# A nanobody against the response regulator UvrY

The starting design is a nanobody modelled against UvrY, the response regulator of a bacterial two-component system. Its CDR2 and CDR3 loops rest on a largely helical, hydrophobic surface. All structures and binding effects described here come from computation, not experiment.

Target sequence: MIKLMIVDDHHLLRTGLRNIIEAAGGIEIVAEAATGEEAIRLNRDKQPDVILMDISLPGLSGFETSERIMTARSEVRIIALTAHNRPPYTTRMLSLGVAGYLTKACDAAELVEAIRKVHNGDRHFGSEITQQLVVSLLPGAEQSPFERLTPRELEVAMMMSAGHKPVAIGQRLNVSIKTVSSHKYNVYEKLGVDSEVGVLREAIRYGLVEAEMD

Starting nanobody: QVQLQESGGGLVQAGGSLRLSCAASGHTIDNYVIGWFRQAPGKEREFVGAIIGFIDVTSYADSVKDRFTISRDNAKNTVYLEMNNLKPEDTAVYYCAALPIYYGLSSDPSYYDYWGQGTQVTVSS

The predicted pose of the binder on its target:
């Protein structure tokens, strides 16, 4: 019986994942967390074998959450389950030693297979992720300037690209508006831009946001 | 800090083969890109190929594609460069280098933080 924890702040997604996993059998959901802080506590209290980890969490990021969990319990196996399939998300989660990486678009059979493989000591990475890594190593490929952002700066940059205002960003990340402004300034400096439009343009250029046709 | 040492260089006839080794110490290669570069006299270092230490993802320069193969043995903390059908223009000092995956993926030598001492490969005609 595999002990699983799900970490994602979307209630409907967690309900859908629960239904898929319970129907498959052999996997017990011992905890669900909506924040990184809650996940750290539940990891200690419930001792899951495998954790499905959303990278984009309110408060503490999924990257920082994963780092703390793996430092506290090195035997735990983390599968990143996220909408992000490009650097810096992919390379940073790989550098932590995660056992798997799936997009939220994966089907139910792949999700269950990944959980079982990871529990057995194997690793599971989708082919889309692997193909992207090959492209990044080709001569002439430019390294994304987003690689220079801290996890908090990256979240601020992505929320700015989506049109969120500083108050909303602060509420999502559980930080003050002053802290959001500090991160925003650092994002501008590290990306070499001077506006929210500049951040969006760079995010589109490096494949972190799709260009919309309106 | 990771330390790298190349071995296996030498003199070989054109059309011959050599296998270079890049032995790492201090850190496991799992979280690094290990790149091979070469430098002929009077020329700049050029990219030969690279492998990601955690998974078997490789890339090669066009000039060596289909002749050179990079592989890894994580138990020995070592990366190999198998060079086949060698040509006089392959004569150079060959270096291995390491780039932590956290800082990104690149074939540009300026991004690599850790370098070996180099090993000479000489291909006679």
């Amino acid at each position: 019986m595999i002990k699983l924890m799900i970490v994602d702040d979307h209630h409907l997604l967690r309900t859908g994942l629960r239904n898929i996993i319970e129907a498959a059998g052999g996997i017990e959901i011992v905890a669900e967390a909506a924040t990184g802080e809650e996940a750290i506590r539940l990891n200690r209290d419930k001792q899951p074998d495998v954790i499905l980890m959303d990278i984009s969490l309110p408060g503490l990021s999924g990257f920082e959450t994963s780092e703390r969990i793996m430092t506290a319990r090195s035997e735990v196996r983390i599968i990143a389950l996220t909408a992000h399939n490009r650097p810096p998300y992919t390379t940073r989660m790989l550098s932590l030693g995660v056992a798997g990486y799936l997009t939220k678009a994966c089907d139910a059979a792949e999700l269950v297979e990944a959980i079982r493989k990871v529990h057995n000591g194997d690793r599971h990475f989708g082919s889309e992720i692997t193909q992207q890594l090959v492209v990044s190593l080709l001569p002439g490929a430019e390294q994304s300037p987003f690689e220079r952002l801290t996890p908090r700066e990256l979240e601020v940059a992505m929320m700015m690209s989506a049109g969120h205002k500083p108050v909303a960003i602060g509420q999502r990340l559980n930080v003050s508006i002053k802290t959001v402004s500090s991160h925003k300034y650092n994002v501008y400096e590290k990306l070499g831009v001077d506006s929210e439009v500049g951040v969006l343009r760079e995010a589109i250029r490096y494949g972190l946001v799709e260009a919309e046709m309106d | 800090q990771v330390q790298l040492q190349e071995s296996g260089g030498g003199l070989v006839q054109a059309g011959g083969s050599l296998r270079l080794s890049c032995a790492a110490s201090g850190h496991t290669i799992d979280n690094y890109v290990i790149g091979w570069f070469r430098q002929a006299p009077g020329k700049e270092r050029e990219f030969v190929g690279a492998i990601i230490g955690f998974i078997d993802v490789t890339s090669y320069a066009d000039s060596v594609k289909d002749r050179f193969t990079i592989s890894r043995d994580n138990a020995k903390n070592t990366v190999y460069l198998e060079m086949n059908n060698l040509k006089p223009e392959d004569t150079a000092v060959y270096y291995c280098a390491a780039l932590p995956i956290y800082y990104g993926l690149s074939s540009d030598p300026s991004y690599y933080d850790y370098w070996g001492q180099g090993t000479q490969v000489t291909v006679s005609s």

Numbering is sequential along each chain rather than by an antibody scheme. In CDR2, I52 and V57 lie against target L133, and F54 against target L94, R123 and F125. In CDR3, I101 meets target T91, Y102 covers target F63, R92 and S95, L105 reaches target L137, and Y111 rests on target Q143.

Each variant mutates the current lead, initially the starting design, and is compared with it. Mutations carry forward only when the variant becomes the lead.

## CDR3 and its neighbouring loops

Binding after V57T and Y102E is predicted to be weaker. In CDR2, T57 only grazes the target where valine lay against L133 and V134. In CDR3, E102 gives up the ring's contacts with target F63 and R92. Both mutations put polar groups on useful packing surfaces, so either could be responsible.

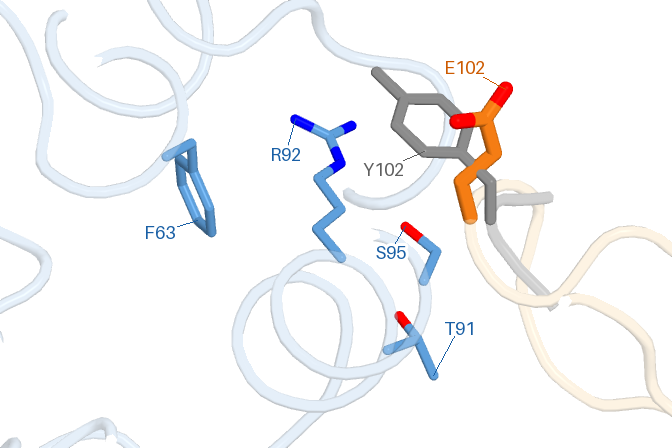
Y102E beside target F63, T91, R92 and S95, with the old side chain gray, the new one orange and target residues blue. Dashes in these pictures mark polar contacts in a single prediction; the discussion ignores those that don't recur across predictions.

Predicted affinity following S107I and Y111L, both in CDR3, decreases. Isoleucine settles on target L137 and P139, which serine only brushed, but L111 largely loses hold of target Q143. Binder F47 also leaves target P139. The new hydrophobic contact apparently does not make up for these losses.

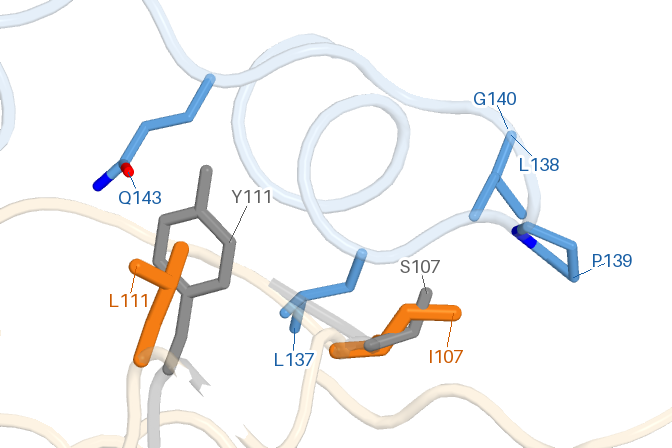
S107I and Y111L with target L137, L138, P139, G140 and Q143.

Introducing G104L and S107T is expected to lower binding sharply. No reliable pose emerges, so the new contacts are unknown. Binder G104 lies lightly against target Q143 and E147; a side chain here may crowd the interface or restrict CDR3, though the threonine could also contribute.

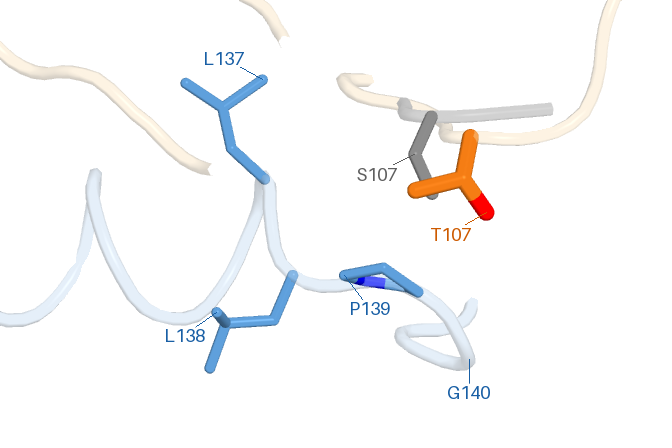
S107T, with the variant laid onto the earlier pose, near target L137, L138, P139 and G140.

The predicted affinity of the N31S and S107L variant comes out behind the current lead. Both original residues make only glancing contact, N31 from CDR1 with target L94 and S95, and S107 with the target's L137–G140 stretch. The variant's placement is uncertain, and contacts do not explain the loss.

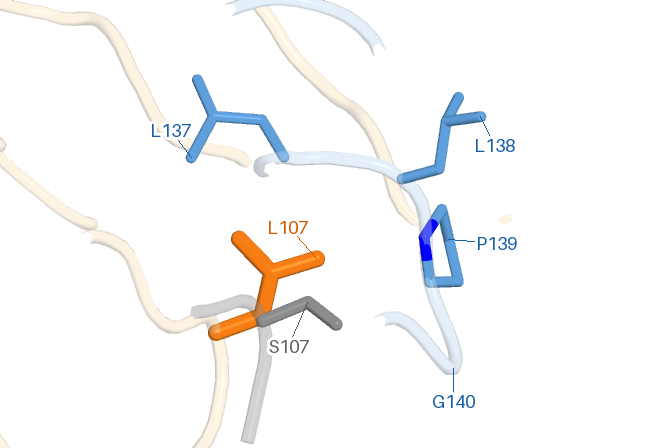
S107L near target L137, L138, P139 and G140.

Modelled binding after Y102M alone is weaker. Methionine merely skims target S95 and E147, abandoning F63 and R92, and binder S59 loses its hydrogen bond to the backbone of target V134. Hydrophobicity alone seems insufficient: tyrosine's broad, flat ring probably suits the neighbouring aromatic and arginine side chains better than a flexible chain does.

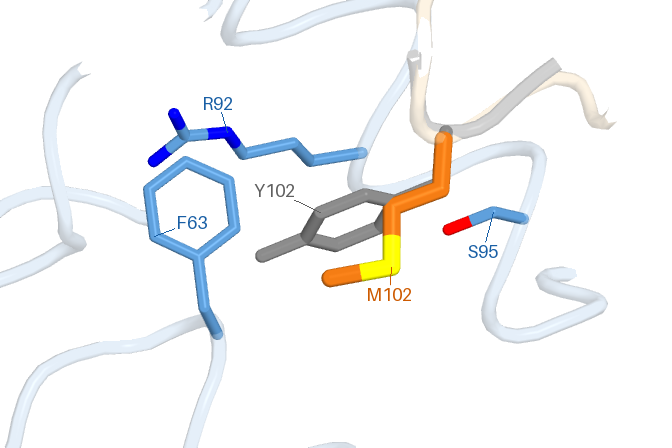
Y102M with target F63, R92 and S95.

Following I101L and Y111R, computed affinity increases, and this variant becomes the current lead. Leucine branches farther from the backbone than isoleucine and extends the contact from target T91 to L94 and S95. Arginine still lies along target Q143 and adds a hydrogen bond to it, while the backbone of binder Y103 loses its own bond to that residue. The gain belongs to the pair, since neither mutation is tested alone.

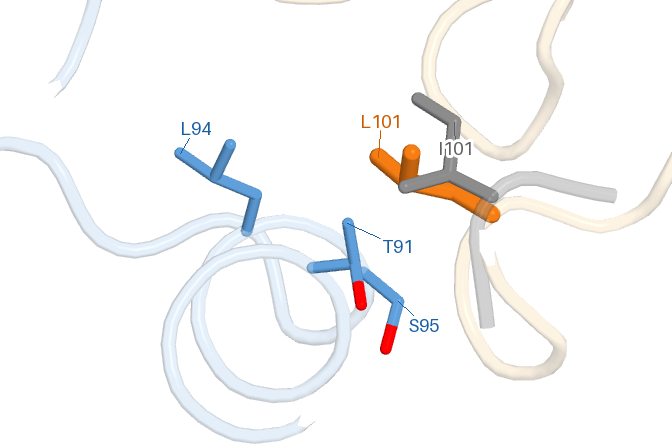
I101L against target T91, L94 and S95.

## CDR2 beside target F125

Introducing I55R is predicted to lower binding greatly. In the current lead, I55 rests on the ring of target F125; with arginine, no dependable pose is found. A long, charged side chain is plausibly a poor match for this nonpolar patch.

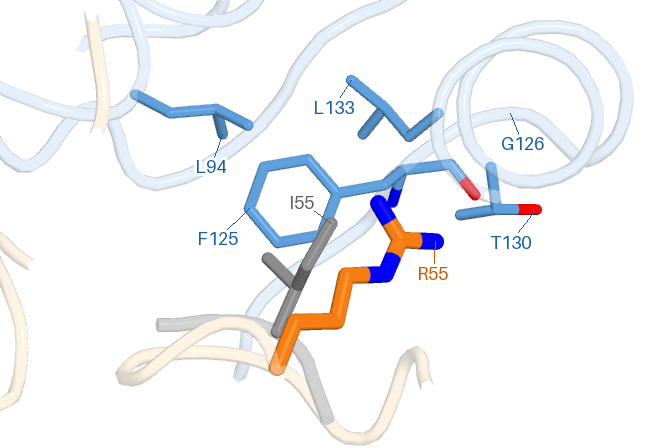
I55R, with the variant laid onto the earlier pose, among target L94, F125, G126, T130 and L133.

The V33I and F54W variant comes out far behind in predicted affinity. Position 33, in CDR1, stays at the fringe of target L137. Tryptophan keeps most of what F54 touches in the current lead, including target L94, G97, R123 and F125, and exchanges contact with V98 for a hydrogen bond to the L94 backbone. These modest changes do not account for so large a drop.

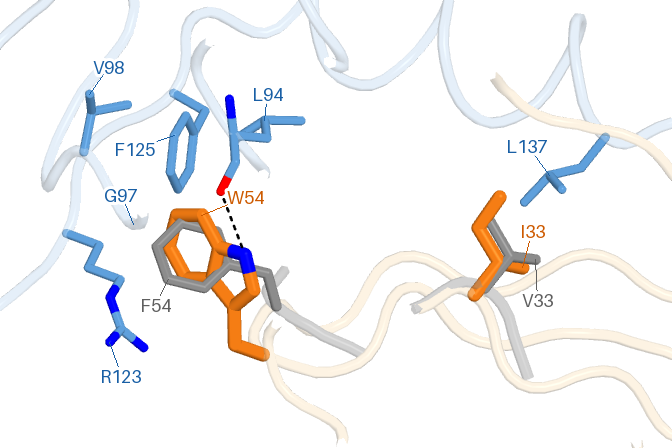
F54W and V33I with target L94, G97, V98, R123, F125 and L137.

## CDR3 around target T91

Binding after L101Y and Y102F is predicted to be much weaker. The variant has no trustworthy pose. Tyrosine may be too bulky for leucine's place against target T91, L94 and S95, but the hydroxyl removed from position 102 could matter too.

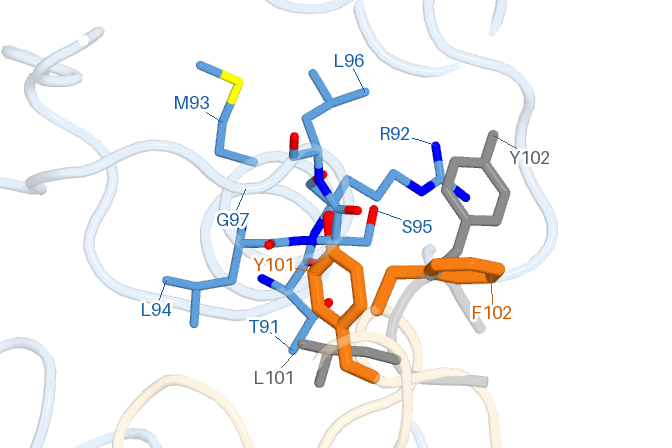
Y102F and L101Y, with the variant laid onto the earlier pose, along target T91 to G97.

Modelled affinity following L105F decreases steeply. Leucine nestles among target T91, L133, S136 and L137, whereas the phenylalanine variant cannot be placed with confidence. Since both side chains are hydrophobic, size and shape are the likely problem.

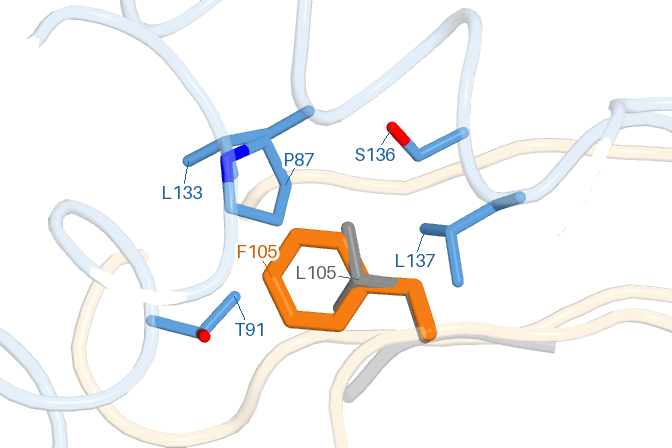
L105F among target P87, T91, L133, S136 and L137.

## The interface rim and CDR3

Introducing D30Q and S59M is expected to lower binding. In CDR1, Q30 forms a hydrogen bond with target R123, which aspartate scarcely reached. In CDR2, M59 extends serine's contact with target L137 to L138. The added contacts do not explain the outcome, although losing a negative charge near R123 may have a cost.

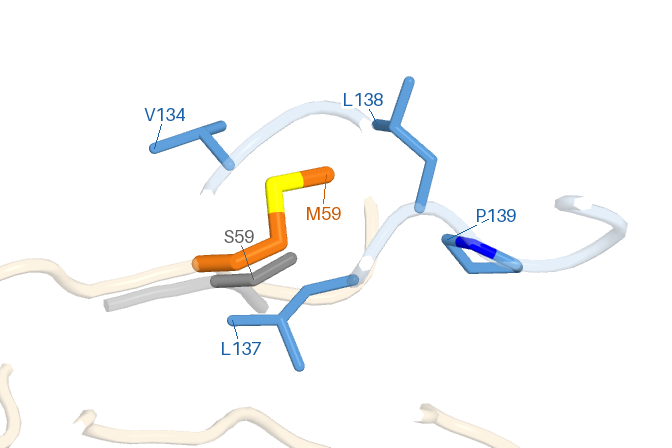
S59M near target V134, L137, L138 and P139.

The computed affinity of the Y102H and R111A variant falls behind the current lead. The smaller, more polar histidine leaves target F63 and R92, alanine is too short to hold target Q143, and binder L101 slips off target T91. Several CDR3 contacts loosen together, so neither mutation can be singled out.

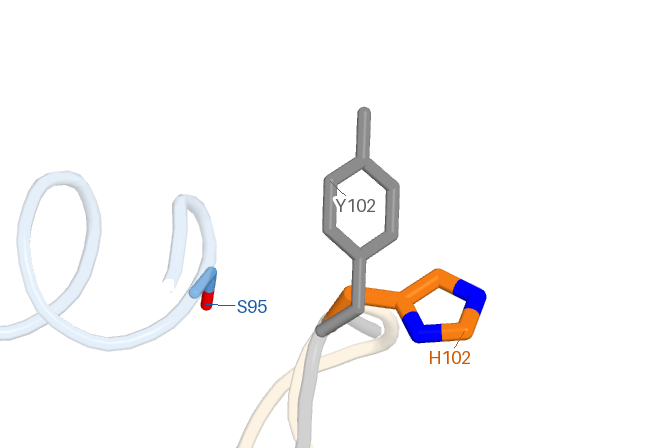
Y102H near target S95, with the old binder laid onto the new pose.

Predicted binding after Y112H is weaker. Neither side chain at this CDR3 position touches the target consistently, and binder S106 even gains contact with target Q143. Contacts offer no explanation; the tyrosine may help support the loop's shape.

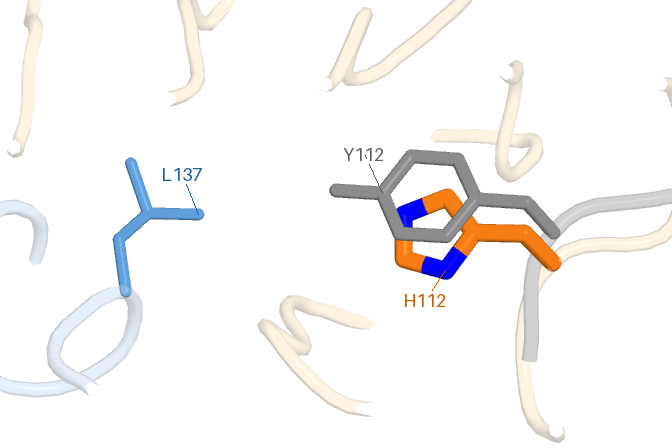
Y112H, shown with target L137.

Following Y102K and R111M, predicted affinity decreases. Lysine loses target F63 and only grazes R92, a like charge. Methionine preserves the packing on target Q143 but not the hydrogen bond. The result is consistent with a preference for tyrosine at 102 and a long hydrogen-bond donor at 111.

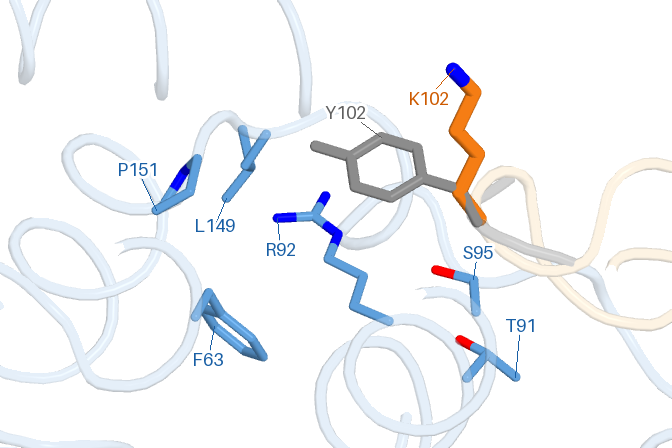
Y102K with target F63, T91, R92, S95, L149 and P151.

Introducing L101N and L105Y is predicted to reduce binding severely. No convincing pose remains. Both leucines that flank target T91 are replaced, one by a polar amide and the other by a large ring. The earlier L105F result suggests that the ring could be enough to cause the loss.

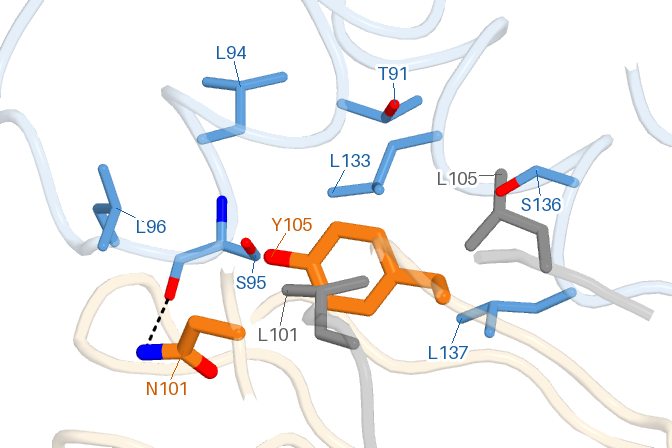
L105Y and L101N with target T91, L94, S95, L96, L133, S136 and L137.

The L101Q and G104P variant comes out well behind in modelled affinity. Its pose is also unresolved. Glutamine brings a polar group to leucine's seat beside target L94, while proline stiffens the backbone where glycine skirts target T91 and E147. Either could disturb the fit of CDR3.

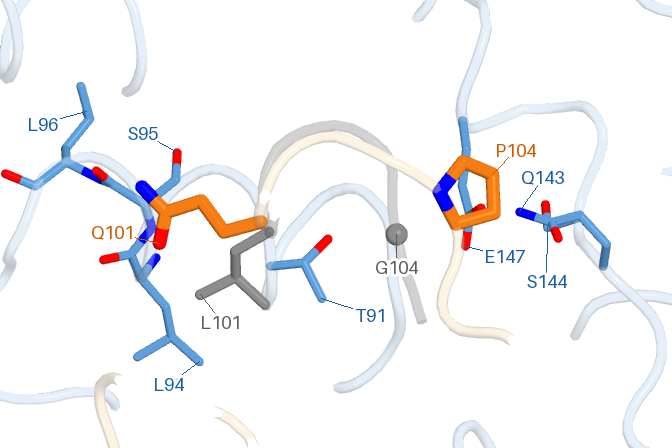
L101Q and G104P, with the variant laid onto the earlier pose, near target T91, L94, S95, L96, Q143, S144 and E147.

## Around target R123

Binding after D30H is computed to be weaker. Histidine, like aspartate, makes only marginal contact with target R123. As with D30Q, a negative charge disappears, which hints that attraction at a distance is useful here.

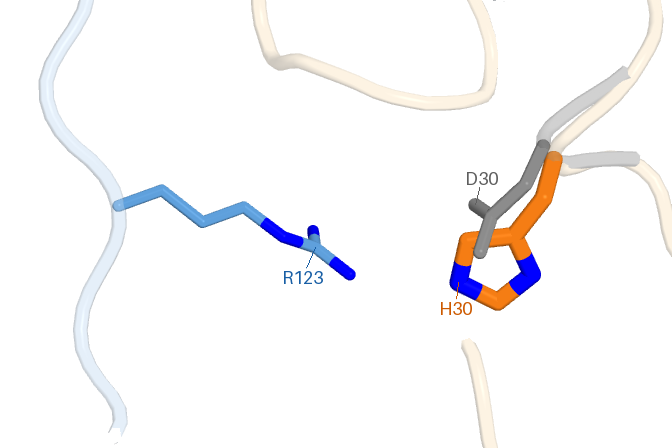
D30H beside target R123.

Predicted affinity following F54Y increases, and the variant becomes the current lead. The ring remains against target L94, G97, R123 and F125, and the binder backbone keeps its hydrogen bond to R123. Packing on target V98 gives way to hydrogen bonds with the backbone of G97 and V98. The added hydroxyl probably earns the gain by satisfying polar groups at the edge of a hydrophobic site, with little change in ring size.

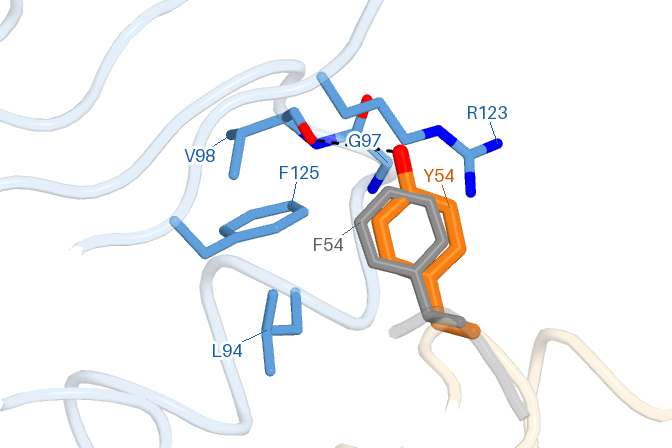
F54Y with target L94, G97, V98, R123 and F125.

## The assembled interface

The best design overall carries F54Y, I101L and Y111R, and is predicted to bind far better than the start. In its modelled interface, which is moderately confident, R111 also forms a salt bridge with target E147. Framework R72 sits close to target R123, a possibly unfavorable pairing of like charges.

Final nanobody: QVQLQESGGGLVQAGGSLRLSCAASGHTIDNYVIGWFRQAPGKEREFVGAIIGYIDVTSYADSVKDRFTISRDNAKNTVYLEMNNLKPEDTAVYYCAALPLYYGLSSDPSRYDYWGQGTQVTVSS

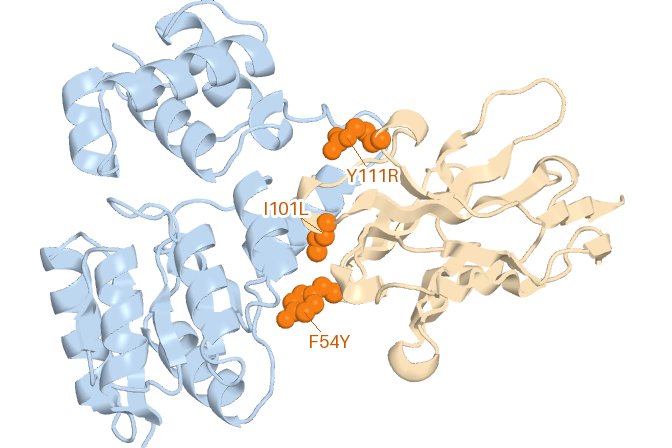
The final complex, with the target pale blue, the binder pale orange and side chains that differ from the start as orange spheres.

## What UvrY wants from a binder

The predictions favor closely fitted hydrophobic side chains over the target helices. Binder L101 and L105 cover target T91, L94, L133 and L137, while I52, I55 and V57 continue the nonpolar surface across target L133, F125 and V134. Tyrosine is favored at 54, where it combines packing with hydrogen bonds to the target backbone, and at 102, against target F63 and R92. Arginine at 111 suits the polar edge at target Q143 and E147, although its benefit is seen only together with L101.

The predictions argue against an aromatic ring at 105, arginine at 55, and replacing D30, Y102 or Y112. With less certainty, because the mutations come in pairs, they also disfavor tryptophan at 54, polar or bulky residues at 101, and replacing G104 or S107. Extra contacts alone do not ensure better predicted binding; shape and well-placed polar groups appear to matter more.